# Mutating an antibody Fv against a CBS domain-containing protein

The target is a CBS domain-containing protein from Aeribacillus: MKKVKEIMSTNCIFCTPLENVFEAAVKMKESNADAVLIVENDQLAGIITDRDLVTKGIAEKRPGSTKITDVMNGDVVTITPDASAEDAAEMLAAHHIHHLPVVEDGKVVGIITERCFT

The starting Fv, with VH and VL each numbered sequentially, is: VH: EVQLVQSGAEVKKPGASVKVSCKASGYTDTSAIDHWVRQAPGQGLEWIGGIIVRFSVPKYRQKFQGRVTMTADTSTSTVYMELSSLRSEDTAVYYCARQIFERGRESPSRALDVWGQGTLVTVSS VL: DVQVTQSPSSLSASVGDRVTITCRSSQSLLNKHGINYLSWYLHKPGKAPQLLIYEASNRASGVPDRFSGSGSGTDFTLTISSLQPEDFATYYCMQGLKRPFTFGQGTKVEIK

Modelled complex:
Amino acid sequence: MKKVKEIMSTNCIFCTPLENVFEAAVKMKESNADAVLIVENDQLAGIITDRDLVTKGIAEKRPGSTKITDVMNGDVVTITPDASAEDAAEMLAAHHIHHLPVVEDGKVVGIITERCFT
Amino acid sequence: EVQLVQSGAEVKKPGASVKVSCKASGYTDTSAIDHWVRQAPGQGLEWIGGIIVRFSVPKYRQKFQGRVTMTADTSTSTVYMELSSLRSEDTAVYYCARQIFERGRESPSRALDVWGQGTLVTVSS
Amino acid sequence: DVQVTQSPSSLSASVGDRVTITCRSSQSLLNKHGINYLSWYLHKPGKAPQLLIYEASNRASGVPDRFSGSGSGTDFTLTISSLQPEDFATYYCMQGLKRPFTFGQGTKVEIK
């Protein structure tokens, strides 16, 4: 069976906790990405999706200067690159999520999305 | 609220195959993880395997590997379990069950929340 | 494979009795996030099993307060504080930490 490292995307888009929602949105636009990973001191701190920007940002009347940490999901489930593709699928399904960061030794090495299974 | 409705009882000869269906009704969720559990007469419950419906990814207990196939048809909200090369010890009630969903959890809870009514499969010569 | 063993295999009790069933696992069922992958089920002949308790101590939706679960790691307990007529059944624990998922052998609770 395939491993996570064999199917994952390595094109990950990053912000720091010091950035704001506008800067995250710009990175999404420029990279044609639907999620940004928040990293502090080389450690994954959170994830923010374009849906989060809409539902937690715009819908709450928050300006683009809103702290990224006020909108992001800080309770990020992750997987290792040596895990099976089936374990990644379970994580996505069981948690009802569409973006699963791949972490090795505390550092992001990739991301699993729906496209990884097509 | 989800209900799981299984296909009817089957009588089979040794060496045959059986395919049991499990249809979800009510609110349906494509992120379902469905399991199959059986109980032979006078015995306890035995996990056979499960399927991640969203991706059609099955996992089987090793003793059934090579004899069992689990599939999902999302257009009909139905999962199937097919067991081949049937033996008399495969006589059992077969249940489908849906893994509990828990939003915001660090790890999947893996408990079996909703169960089908069961399907008796009898294997006799 | 992770083995789970229930005690007792059967018991006789009267309506109103406090009933205690134990489940012991061959390995710790506690993961790195503090979650115990132990669940309890009620099963009557001719009926589907019913989830009672998940994660060792969480009562499933619609399950009466008389059912409680406790324990962590390798030793777990299901308690029925005041047995009711509908509680005469076979009870199973299940571990979900590692595949294959495994059930205890069952505990039959019979009317005295």

All structures and binding effects here are computed rather than measured, and may be mistaken.

1. Following VH R54->S, the Fv is predicted to bind far less tightly than the starting design, which serves as the first template. In CDR-H2, VH R54 hydrogen-bonds to the backbone of target L92 and I97, rests against L92, and forms a salt bridge with target E114. The serine variant cannot be placed reliably on the target. Serine is probably too short to reach those partners, and it has no charge to pair with a glutamate. The arginine stays.

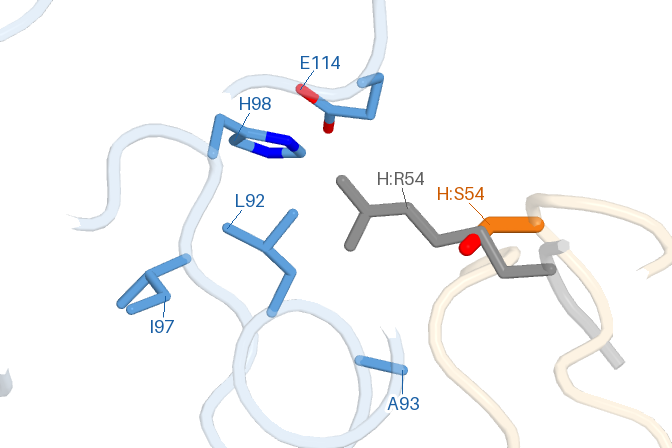
VH R54->S beside target L92, I97, H98 and E114, with the old side chain in gray, the new one in orange and target residues in blue. Each close-up shows one of several predicted models, with close polar atoms joined by dashes; the text goes by what most predictions agree on, which may be fewer bonds.

2. VH I52->P seems to hurt predicted binding. In the template, this CDR-H2 isoleucine lies against A89 and E90 on a target helix. With proline, no dependable arrangement of the complex emerges. Proline restricts the backbone and removes an amide hydrogen, so it may distort the loop that also carries VH R54. The template is unchanged.

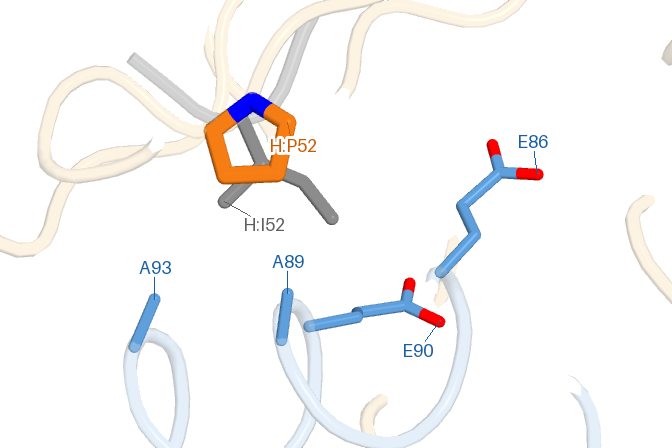
VH I52->P with target E86, A89, E90 and A93.

3. When VH S31->N and VH R103->K are introduced into the template, predicted binding improves. In CDR-H1, VH N31 touches target A93 and H96, just as serine does. In CDR-H3, neither residue at VH 103 keeps hold of the target. Elsewhere, VH F101 gains contact with target A94, and VH R110 adds a salt bridge to target D87. The benefit may therefore be indirect, and neither mutation can claim it alone. This design becomes the template.

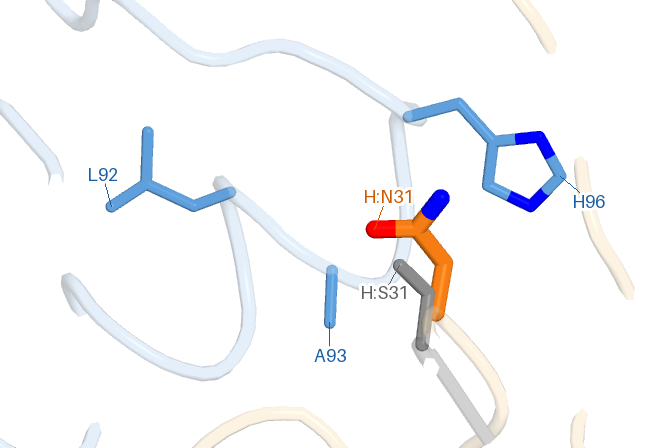
VH S31->N with target L92, A93 and H96.

4. The variant with VH R54->Y and VH F101->P falls far short of the template in predicted binding. VH R54 has its earlier contacts plus a hydrogen bond to target H98, while VH F101 in CDR-H3 covers target A94, H95 and H96. The variant has no trustworthy placement from which to read new contacts. Tyrosine lacks arginine's charge and proline lacks phenylalanine's broad ring, so either could be responsible. Neither is kept.

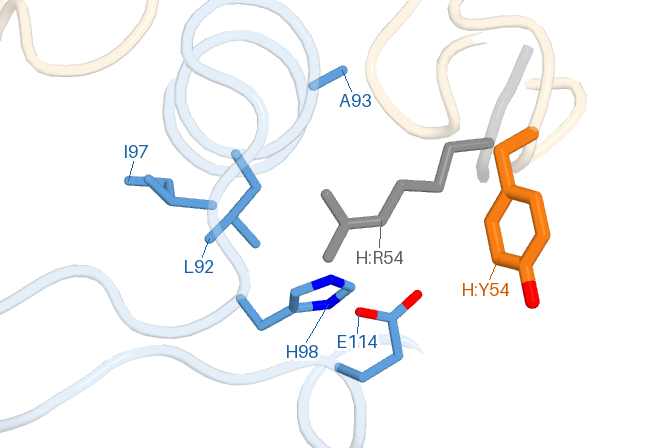
VH R54->Y, overlaid on the template's pose, with target L92, I97, H98 and E114.

5. In comparison to the template, the Fv carrying VH K103->R and VH R110->Y shows a loss of predicted affinity. VH 103 again makes no lasting contact. In CDR-H3, VH R110 pairs with target D87 and E90, whereas tyrosine only grazes E90. VH I33 and VH Q99 also lose target E90, and VH F101 loses target A94. A new salt bridge from VH K59 to target D87 apparently does not compensate, which suggests that this acidic patch prefers a positive charge at VH 110. The template stands.

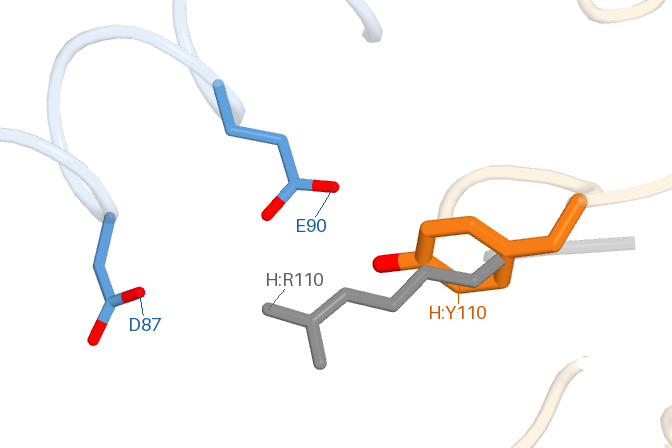
VH R110->Y with target D87 and E90.

6. Following VH D29->S and VH N31->T, the Fv is expected to bind much less tightly. Both mutations lie in CDR-H1. VH D29 hydrogen-bonds to target H96, while serine makes no stable contact. VH T31 still meets target H96 but gives up asparagine's contact with target A93. A looser grip around this histidine is a plausible cause, although the two effects cannot be separated. Both mutations are dropped.

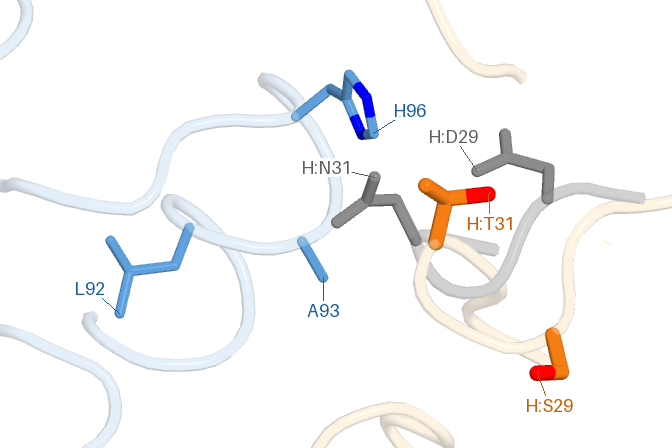
VH D29->S and VH N31->T with target L92, A93 and H96.

7. Together, VH F55->W and VH Q99->P seem to hurt predicted binding badly. VH F55 in CDR-H2 nestles among target A89, L92, E114 and F117, and VH Q99 in CDR-H3 hydrogen-bonds to target E90. How the variant would sit on the target is uncertain. Tryptophan may be too bulky for that space, while proline cannot donate the hydrogen bond and may bend its loop. The template is retained.

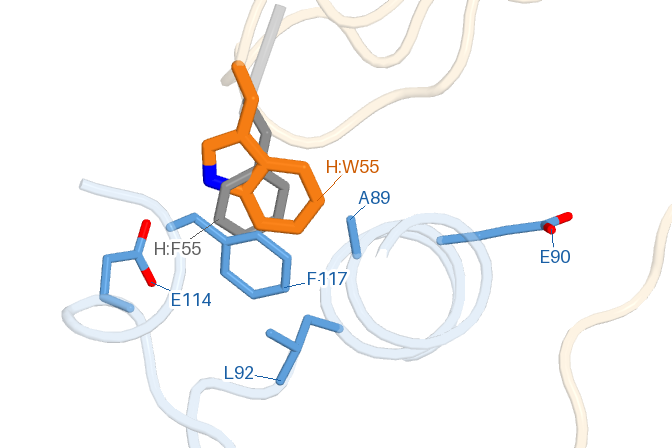
VH F55->W, overlaid on the template's pose, with target A89, L92, E114 and F117.

8. When VH I52->M and VH R54->H are introduced into the template, predicted binding is greatly weakened. These CDR-H2 mutations replace the isoleucine touching target A89 and E90 and the arginine linking target L92, I97, H98 and E114. No reliable complex results. Histidine is shorter than arginine and mostly neutral, so the loss fits the other replacements of VH R54, though methionine may contribute. Neither is carried forward.

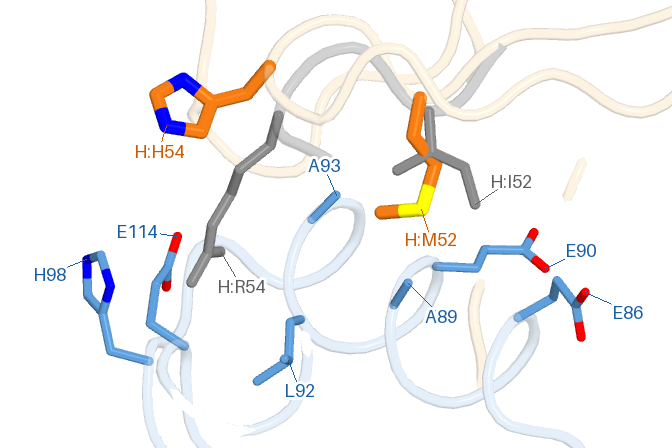
VH I52->M and VH R54->H, overlaid on the template's pose, with target A89, E90, L92, H98 and E114.

9. The VH E106->K variant outperforms the template in predicted binding. The CDR-H3 glutamate only brushes target V76, V77, M91 and H95, whereas lysine forms a salt bridge with target D75. Reversing the charge probably turns an unfavorable approach to an acidic surface into an attraction. Because the mutation is made alone, the gain belongs to it. VH K106 joins the template.

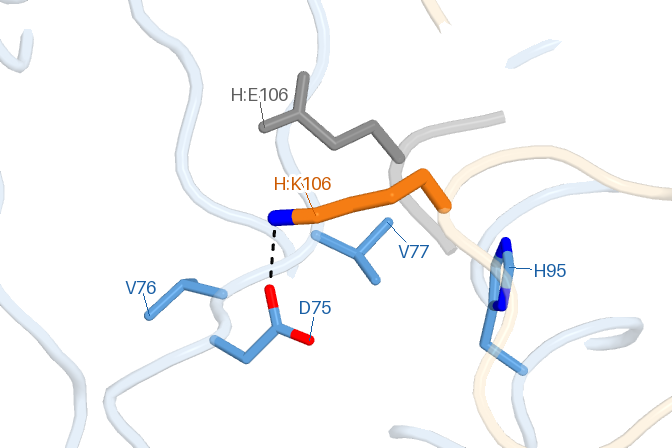
VH E106->K with target D75, V76, V77 and H95.

10. Compared with the template, the Fv carrying VH N31->F and VH R110->F shows a large loss of predicted affinity. VH F31 keeps target A93 and H96 and also reaches I97 and H98. VH F110, however, gives up the salt bridges to target D87 and E90 for a faint touch on E90. VH K59 picks up both acids and VH P108 meets target H95, but VH I33 loses target E90 and VH R54 loses target L92. The added contacts seem a poor trade for well-placed polar ones. The template stays as it is.

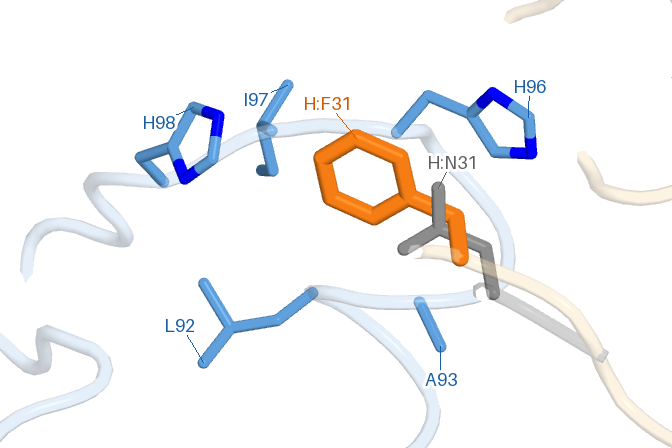
VH N31->F with target A93, H96, I97 and H98.

11. Following VH I52->V, the Fv is predicted to bind more tightly. Valine sits against target A89 and E90, as isoleucine does, so the contacts do not explain the gain. It keeps the branched, nonpolar shape with one carbon fewer, and may simply fit more easily against the helix. VH V52 enters the template.

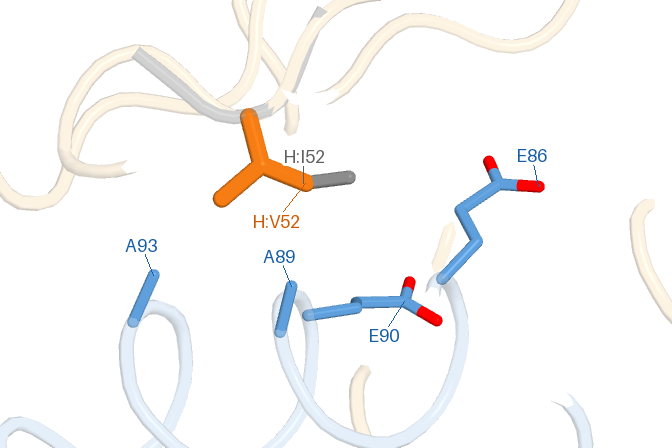
VH I52->V with target E86, A89, E90 and A93.

12. The pair VH I33->L and VH G104->L appears to hurt predicted binding. In CDR-H1, VH I33 contacts target E90, A93 and A94, and leucine loses A93. In CDR-H3, VH G104 skims target D75, while leucine finds no steady partner. Altered branching at the first site or lost glycine flexibility at the second could account for the result. Both mutations are set aside.

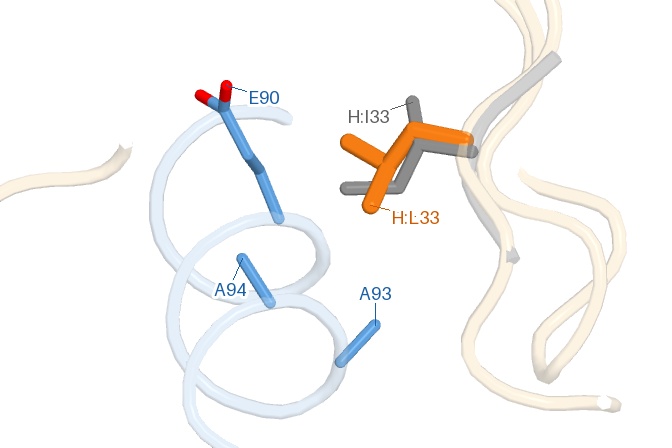
VH I33->L with target E90, A93 and A94.

13. When VH D29->L and VH F55->L are introduced into the template, predicted binding is essentially unchanged. VH D29 has only a marginal contact with target H96 in this template, so losing it may cost little. VH L55 keeps phenylalanine's partners, target A89, L92, E114 and F117, suggesting that a ring is not essential there. VH V57 gains target F117, while VH I33 loses target A93 and A94 and VH R54 no longer leans on target L92. With no net gain, the template is kept.

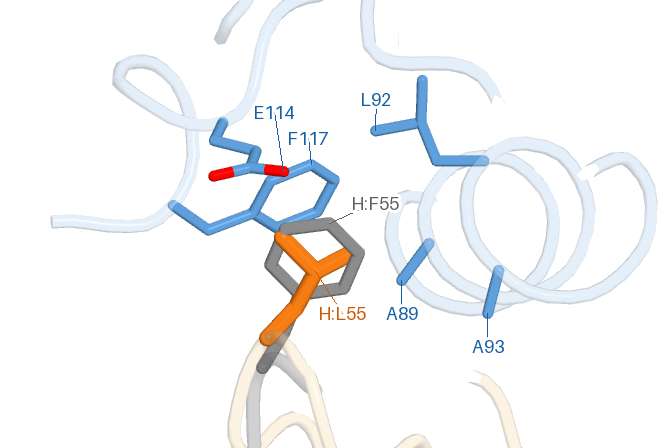
VH F55->L with target A89, L92, E114 and F117.

14. The variant with VH A32->H and VH A111->Y outperforms the template in modelled binding. Neither alanine engages the target. VH H32 in CDR-H1 scarcely reaches target A93, and VH Y111 in CDR-H3 makes no sustained contact. Around them, VH N31 gains a hydrogen bond to target H96, VH V57 meets target F117, and VH F101 meets target E90. Meanwhile, VH I33 releases target A93 and A94, and VH V52 releases target E90. The larger side chains may act by repositioning the loops, though their separate roles are unknown. Both are kept.

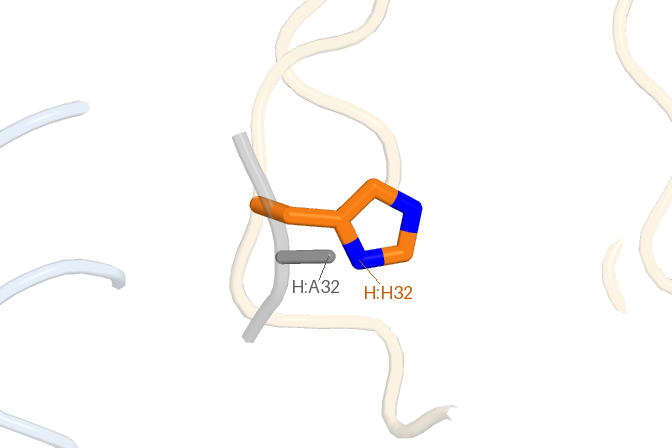
A close-up of VH A32->H.

Design 14 is the best overall and is predicted to bind far better than the starting Fv. It carries S31->N, A32->H, I52->V, R103->K, E106->K and A111->Y, all in VH.

Its sequence is: VH: EVQLVQSGAEVKKPGASVKVSCKASGYTDTNHIDHWVRQAPGQGLEWIGGIVVRFSVPKYRQKFQGRVTMTADTSTSTVYMELSSLRSEDTAVYYCARQIFEKGRKSPSRYLDVWGQGTLVTVSS VL: DVQVTQSPSSLSASVGDRVTITCRSSQSLLNKHGINYLSWYLHKPGKAPQLLIYEASNRASGVPDRFSGSGSGTDFTLTISSLQPEDFATYYCMQGLKRPFTFGQGTKVEIK

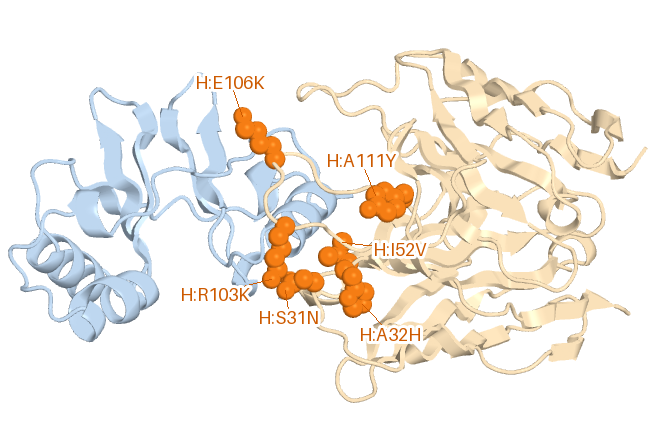
The whole final complex, with the target in pale blue, the Fv in pale orange and side chains that differ from the start as orange spheres.

For this target, the predictions favor positive charges around a compact nonpolar center. VH R54 ties the backbone of target L92 and I97 to target H98 and E114, while VH R110 and VL R99 pair with target D87 and E90. VH K59 pairs with target E86, and VH Q99 hydrogen-bonds to target E90. Lysine is favored over glutamate at VH 106, although in the final model it makes a backbone hydrogen bond to target H95 rather than the salt bridge to D75.

Against the target helix from E86 to A94, the favored design places nonpolar side chains: VH I33, V52, F55, V57, F101 and P108. Valine is preferred to isoleucine at VH 52, and leucine appears tolerable at VH 55. Next to target H96, it has a hydrogen-bonding asparagine at VH 31, and it benefits from VH H32 and Y111 as a pair despite their minimal contact.

The predictions argue most strongly against replacing VH R54, and they also disfavor proline at VH 52. On the weaker evidence of paired mutations, they advise against aromatic residues at VH 110, tryptophan at VH 55, and proline at VH 99 or 101.